Researcher: A phenylalanine on a strand, beside a hydrophobic helix face, marks this site on the DUF1659 domain-containing protein from Enterococcus. The binder is a nanobody, numbered sequentially rather than by an antibody scheme.

The target sequence is: MIQKLSTKLQVQLSVPGVEKLKKITFSNVVDNPEEAEIIKLGEIMTELDQDDTLLDGVIITSQSRVTKN

The starting nanobody is: EVQLVESGGGVVQPGGSLRLSCAASGFTFSNYWMYWYRQAAGIERELIAAIMNDGGARYVDSVKGRFTISRDNSENTMYLQMNSLRAEDTGLYYCARGSYYDSSGLRSLSFPDSWGQGTLVTVSS

The two are predicted to dock like this:
């Protein structure tokens, strides 16, 4: 039996000329979020940052647990 | 039925202030992120500020330091305090309902899914 435990999203933002990414994490996200919705979230977070910021991507982290039943 | 009703727009001179309100009904207001958008004539609506369900606020650069978004969950109302207004701030101001967040976490990523009718802000000398 596989039990879904958690899903997290980490929105990664870049600024031209700056190597380090800015990271914004959302925990306890709905299971199996759709790509289009994830991108829309990322785009909103990009707009709400400084003018030069670009959406680099979003890391999706999921955890599941497997048991013998 | 979801309803969002903006108020508080008007005519003001450059450097002036206005306070906008967005009265919400038909949903559990405290579980939603809320946004302010604005639209100048002939231009697409632009996001200007967001307030998360926990009160965290974010702004686009063009309004940082001049505008303050806030919410009163007991009154189902969001506010936008606009200071140091400029001619380029002229436009229709809309409130919008964003992501749904409950005790189990972020449950909806749809953005924005409901809009008010808008309130007009005119900044002119």
């Amino acid at each position: 039996m596989i039990q879904k435990l958690s899903t997290k999203l980490q929105v990664q933002l870049s600024v031209p000329g700056v190597e380090k990414l800015k990271k914004i994490t959302f925990s306890n996200v709905v299971d199996n979020p759709e790509e289009a919705e994830i991108i829309k979230l990322g785009e909103i977070m990009t707009e709400l940052d400084q003018d030069d910021t670009l959406l680099d991507g979003v890391i999706i982290t999921s955890q599941s647990r497997v048991t013998k039943n | 039925e979801v309803q969002l009703v903006e108020s508080g727009g008007g005519v003001v001179q450059p450097g002036g202030s206005l306070r906008l309100s967005c009265a919400a009904s038909g949903f559990t207001f405290s579980n939603y992120w809320m946004y302010w958008y604005r639209q100048a004539a002939g231009i697409e609506r632009e996001l200007i500020a967001a307030i998360m369900n926990d009160g965290g606020a974010r702004y686009v650069d063009s309004v940082k330091g001049r505008f303050t978004i806030s919410r009163d969950n007991s009154e189902n109302t969001m506010y936008l305090q606009m200071n140091s207004l400029r001619a380029e701030d002229t436009g229709l101001y809309y409130c919008a309902r964003g992501s749904y967040y409950d005790s189990s976490g972020l449950r909806s990523l749809s953005f924005p899914d409901s809009w008010g009718q808008g309130t007009l802000v005119t900044v002119s000398s």

Modeller: Every structure and binding outcome here is computed, with nothing measured. In the starting model, binder Trp33 rests against that phenylalanine, target Phe26, and against Leu41. Binder Tyr35, Leu47, Ala50 and Arg58 cover the target helix around Ile44, Met45 and Leu48, while CDR3 reaches from the helix to the target loop at Asn28 to Val30.

Researcher: Summarise what Leu106Arg means for binding.

Modeller: Binding is predicted to improve, and this candidate becomes the parent, the design that further substitutions build on. In CDR3, Leu106 touches target Phe26 and Val29 and pairs its backbone with Asn28 and Val30. Arginine instead lies against Val30 and forms a salt bridge with target Asp31, while the backbone pairing passes to binder Arg107. The gain may come from that shift as much as from the charge.

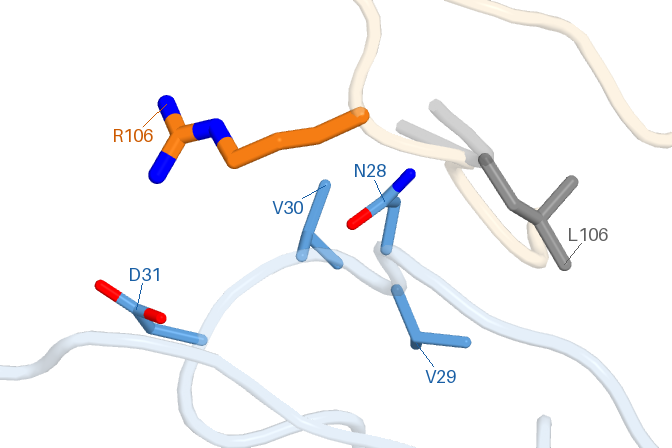
Leu106Arg, with the old binder laid onto the new pose, shows the old side chain in gray, the new in orange and target Asn28, Val29, Val30 and Asp31 in blue. Each close-up shows one of several predicted models, with close polar atoms joined by dashes; a bond that most other predictions lack is treated as absent in the text.

Researcher: Would Ser108His hurt how this binder sticks to the target?

Modeller: No, it is expected to help, and it is carried forward. Serine at this CDR3 position only grazes target Val30, whereas histidine packs against it. The larger ring probably covers more of the valine while remaining polar enough to face water.

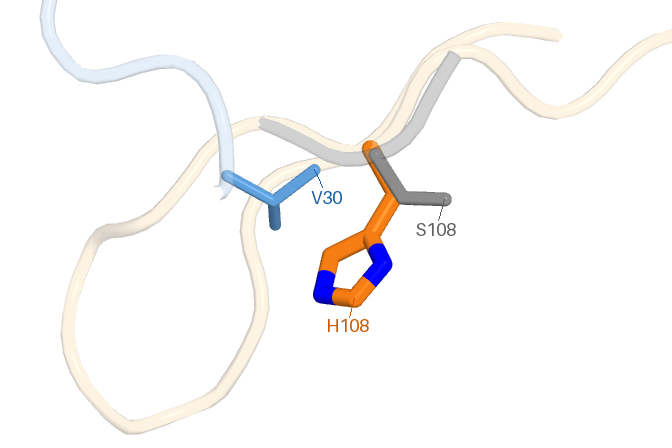
Ser108His is shown beside target Val30.

Researcher: Where does Arg58Phe land relative to the parent?

Modeller: Below it in the predictions, so arginine stays. Both side chains at this CDR2 position contact target Met45 and Leu48, and the substitution even removes a positive charge near target Lys22. The contacts therefore don't explain the drop.

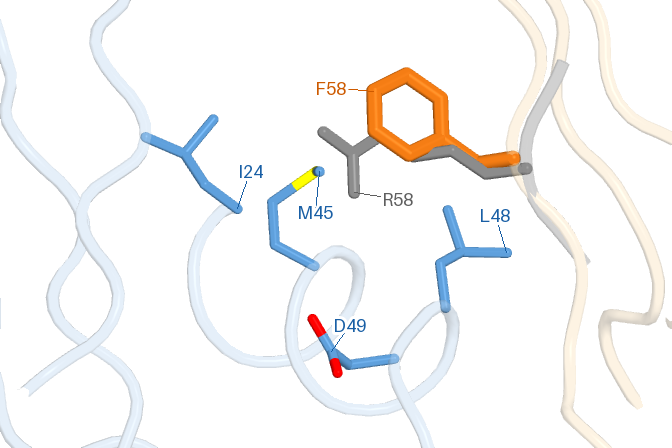
Arg58Phe is shown with target Ile24, Met45, Leu48 and Asp49.

Researcher: What is the binding consequence of Leu109Ser?

Modeller: Predicted binding is greatly reduced. In the parent, this CDR3 leucine nestles among target Leu9, Val29, Glu37 and Ile38. With serine, the binder cannot be placed reliably, so there are no new contacts to interpret. A small polar group is presumably a poor filler for this largely hydrophobic patch.

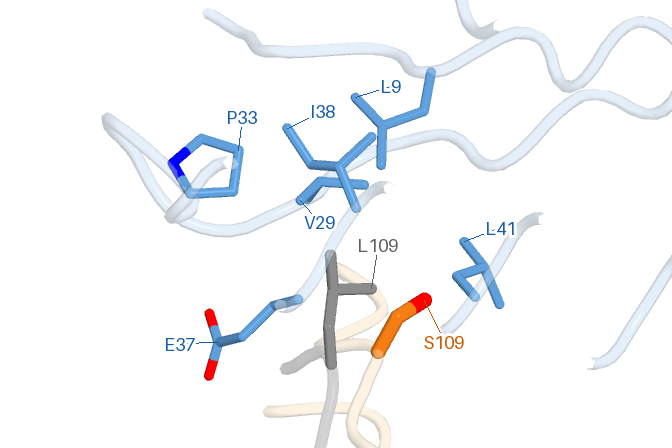
Leu109Ser is laid onto the parent's pose near target Leu9, Val29, Glu37 and Ile38.

Researcher: Would Trp33Lys weaken the hold on the target?

Modeller: Yes, it's predicted to hurt badly. The parent's CDR1 tryptophan lies against target Phe26 and Met45, and the lysine candidate has no trustworthy pose. A flexible, charged chain probably cannot replace a broad ring against aromatic and sulfur-containing neighbours.

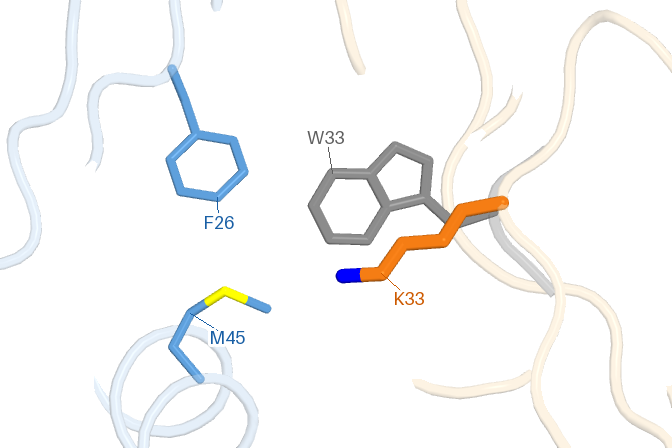
Trp33Lys is shown with target Phe26 and Met45.

Researcher: How does Ala50Pro rank against the parent?

Modeller: Far below it, as modelled. Either residue at this CDR2 position touches target Leu48, but with proline, binder Asp61 in the framework loses its contacts with target Gln50 and Asp51, including a hydrogen bond to the Asp51 backbone. Proline restricts the backbone and lacks an amide hydrogen, so it may distort the strand and displace that edge of the interface.

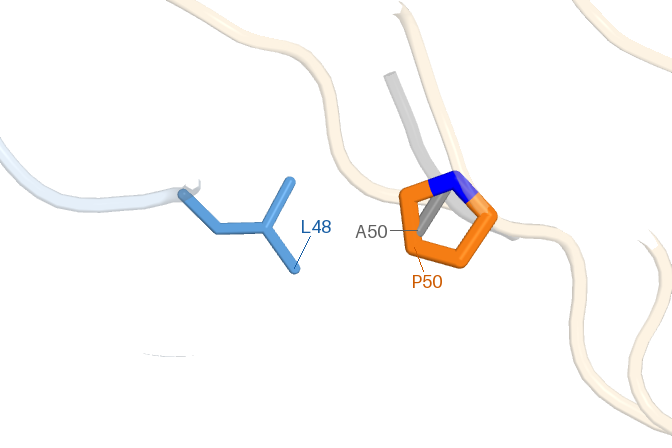
Ala50Pro is shown beside target Leu48.

Researcher: Sum up the effect of Arg107Leu on binding.

Modeller: Enhanced binding is predicted, and this candidate is the new parent. Leucine keeps the CDR3 backbone hydrogen bonds to target Asn28 and Val30 and adds packing against Phe26 and Val29. Those are the residues binder Leu106 covers in the starting design, so the gain plausibly comes from covering them again. Elsewhere, binder Phe111 trades target Leu41 and Ile44 for Ala36, and binder Trp33 trades Met45 for Leu41.

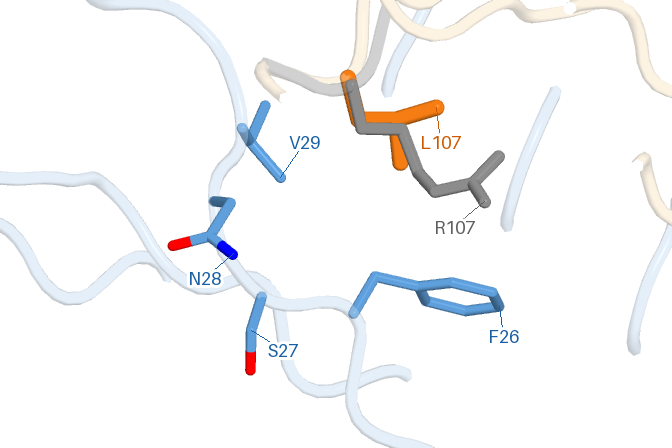
Arg107Leu is shown with target Phe26, Ser27, Asn28 and Val29.

Researcher: Would Phe111Lys hurt binding?

Modeller: No, the prediction is for no real effect, and the parent stands. This CDR3 phenylalanine meets target Ala36, Glu37 and Lys40. Lysine keeps contact with Glu37 and Lys40 and adds a hydrogen bond from its backbone to Glu37. This charged stretch of helix does not seem to require an aromatic partner.

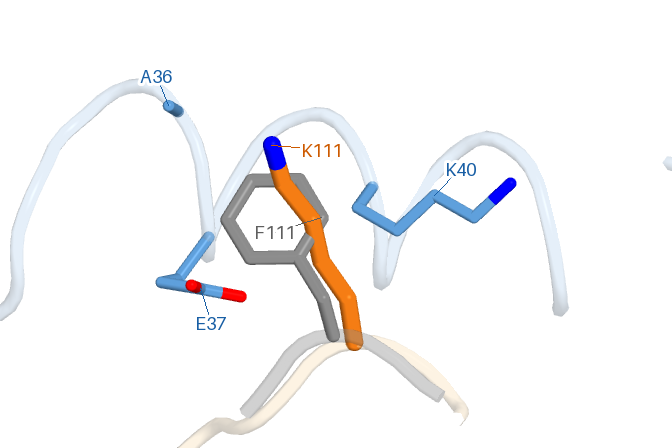
Phe111Lys is shown with target Ala36, Glu37 and Lys40.

Researcher: Where does Gly105Tyr fall relative to the parent?

Modeller: It is computed to be on par and isn't kept. Glycine and tyrosine both merely brush target Asn28, so the ring adds little to CDR3's footprint. Other contacts shuffle without net benefit, with binder Phe111 returning to target Leu41 and Ile44 and binder Leu109 leaving target Leu9.

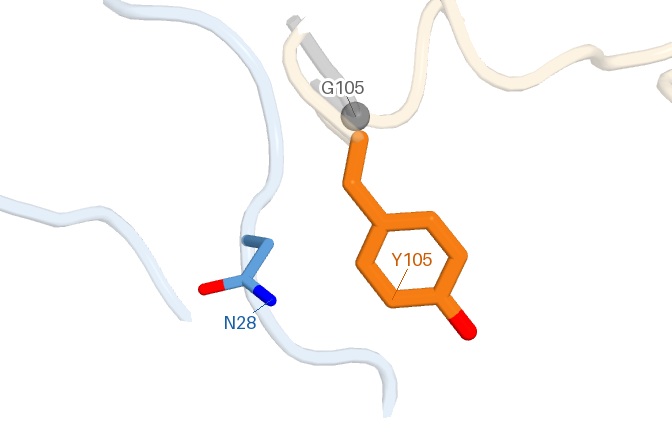
Gly105Tyr is shown beside target Asn28.

Researcher: Summarise the consequence of Arg58Lys.

Modeller: Predicted binding is essentially unaltered, so arginine remains. Lysine lies along target Met45 and Leu48 just as arginine does. Each offers a hydrocarbon stem for those hydrophobic residues and a charged end that can stay in water.

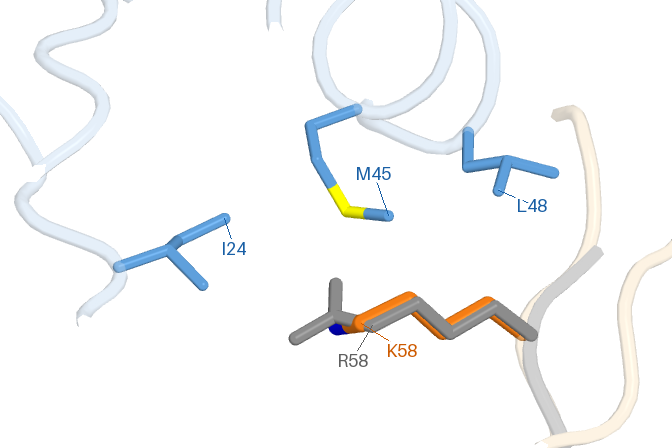
Arg58Lys is shown with target Ile24, Met45 and Leu48.

Researcher: Would Arg106Pro make the binder stick less well?

Modeller: Yes, it's expected to. In the current parent, Arg106 has its salt bridge to target Asp31 and a hydrogen bond to the backbone of target Leu5. Proline exchanges these for packing against Asn28, Val29 and Val30, and binder Pro112 loses target Lys40. Lost polarity or a stiffer loop could be responsible.

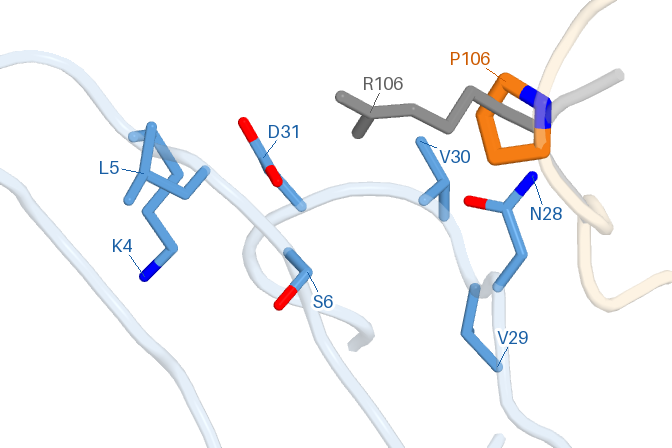
Arg106Pro is shown with target Leu5 and the loop from Asn28 to Asp31.

Researcher: Where does Arg58Tyr land against the parent?

Modeller: Level with it in the predictions, leaving the parent unchanged. Tyrosine preserves the contacts with target Met45 and Leu48. Since arginine, lysine and tyrosine fare alike, while phenylalanine falls short in an earlier parent, I infer that this position prefers a nonpolar body with a polar tip, charged or not.

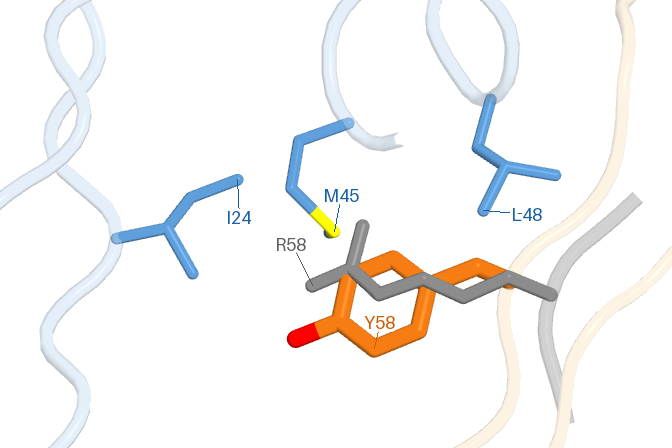
Arg58Tyr is shown with target Ile24, Met45 and Leu48.

Researcher: What does Leu109Trp do to binding?

Modeller: It sharply reduces predicted binding. Leucine contacts target Leu9, Glu37 and Ile38. Tryptophan loses Ile38 but spreads over Val29, Val30, Pro33, Lys40, Leu41 and Ile44, and hydrogen bonds to the Glu37 backbone. Meanwhile, binder Trp33 loses target Leu41, and binder Tyr35 and Leu47 lose target Ile44. The bulky ring seems to win its contacts by crowding its neighbours off the helix.

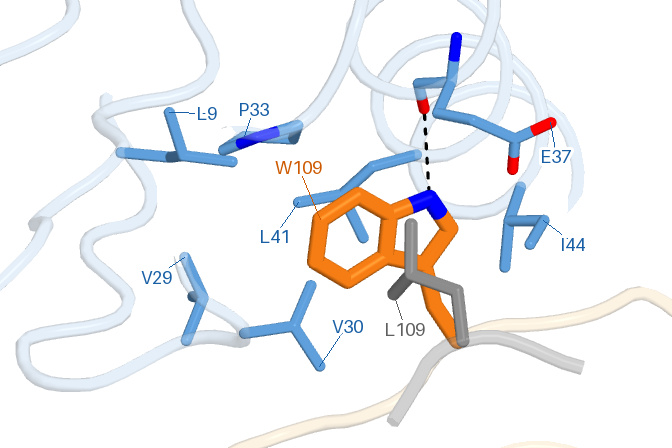
Leu109Trp, with the old binder laid onto the new pose, is shown among target Leu9, Val29, Glu37, Leu41 and Ile44.

Researcher: Would Met52Ser harm the interaction?

Modeller: No, little change is expected, and the parent stays. Methionine in CDR2 touches target Phe26, while serine makes no lasting contact. That packing appears dispensable, perhaps because binder Trp33 and Leu107 also cover Phe26.

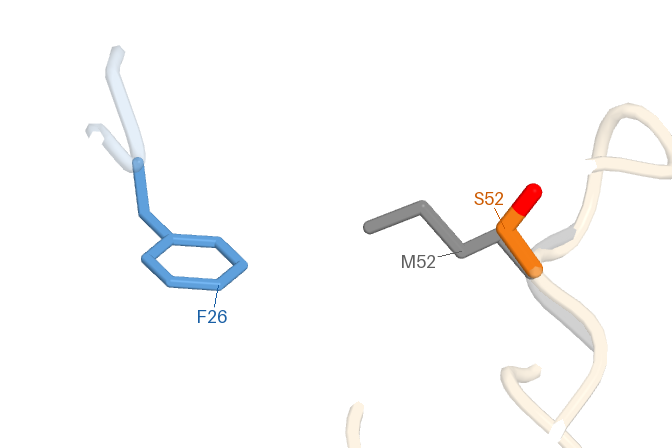
Met52Ser is shown beside target Phe26.

Researcher: How does Asp102Ile compare with the parent?

Modeller: It is predicted to land far below. This CDR3 aspartate only skims target Val30, isoleucine has no consistent target contact, and binder Pro112 loses target Lys40. Such small changes hardly explain so large a fall. The aspartate might support the loop's shape, but that is conjecture.

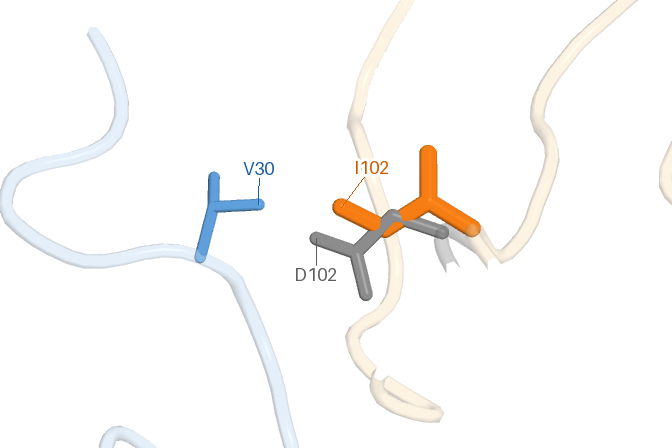
Asp102Ile is shown near target Val30.

Researcher: Give the binding consequence of Arg106Thr.

Modeller: Modelled binding is about the same, so arginine is retained. Threonine rests on target Val30, with neither the Asp31 salt bridge nor the Leu5 hydrogen bond, while binder Phe111 regains target Leu41 and Ile44. The salt bridge thus looks optional. With leucine and proline each ranking below arginine, polarity may matter more here than charge.

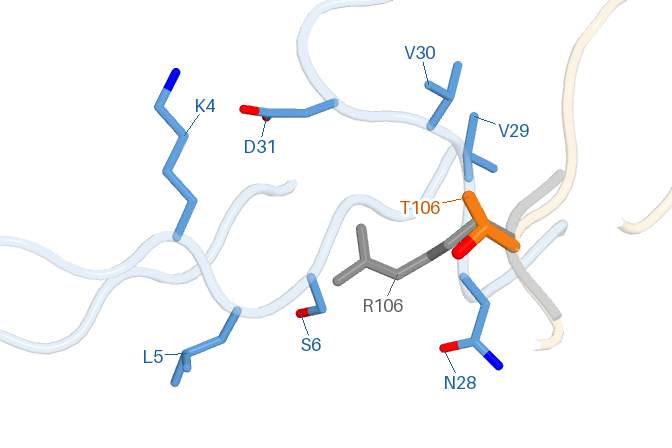
Arg106Thr is shown with target Leu5 and the loop from Asn28 to Asp31.

Researcher: Would Leu109Pro hurt how the binder sticks?

Modeller: No, it's predicted to make no real difference, and it isn't adopted. Proline keeps target Glu37 and swaps leucine's contacts with Leu9 and Ile38 for Val29 and Pro33. Set beside serine and tryptophan, this suggests that the patch suits a nonpolar side chain of moderate size.

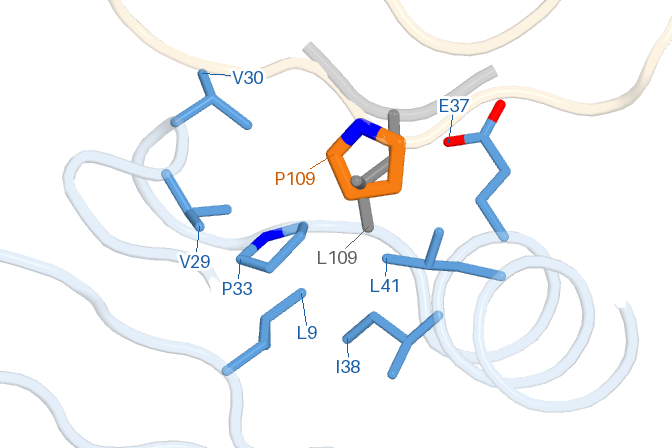
Leu109Pro is shown with target Leu9, Val29, Pro33, Glu37 and Ile38.

Researcher: Which design comes out best overall?

Modeller: The one carrying Leu106Arg/Arg107Leu/Ser108His. Its predicted binding is far better than that of the starting design, and its interface is modelled with confidence.

Its sequence is: EVQLVESGGGVVQPGGSLRLSCAASGFTFSNYWMYWYRQAAGIERELIAAIMNDGGARYVDSVKGRFTISRDNSENTMYLQMNSLRAEDTGLYYCARGSYYDSSGRLHLSFPDSWGQGTLVTVSS

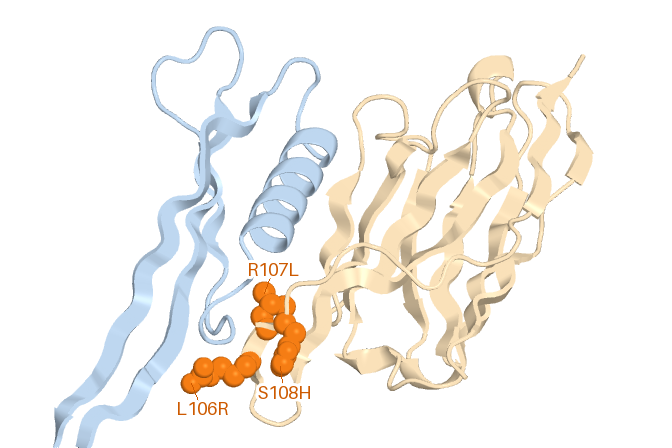
The whole final complex has the target in pale blue, the binder in pale orange and the Leu106Arg/Arg107Leu/Ser108His side chains as orange spheres.

Researcher: What does this target want from a binder?

Modeller: The predictions favor hydrophobic cover for target Phe26, Val29 and the neighbouring helix. On the binder, that means a broad ring like tryptophan at 33, leucine at 107 with its backbone paired to target Asn28 and Val30, and a medium-sized nonpolar residue, leucine or proline, at 109. Beside the target loop, they favor histidine at binder position 108 and a polar residue, arginine or threonine, at 106. Near target Met45 and Leu48, they favor alanine at binder position 50 and a long side chain with a polar tip at 58.

Binder positions 52, 105 and 111 look more forgiving, though each judgement rests on a single substitution. The predictions argue against lysine at 33, serine or tryptophan at 109, proline at 50 or 106, and phenylalanine at 58. They also disfavor isoleucine in place of Asp102, so a residue with little target contact is not automatically safe to change.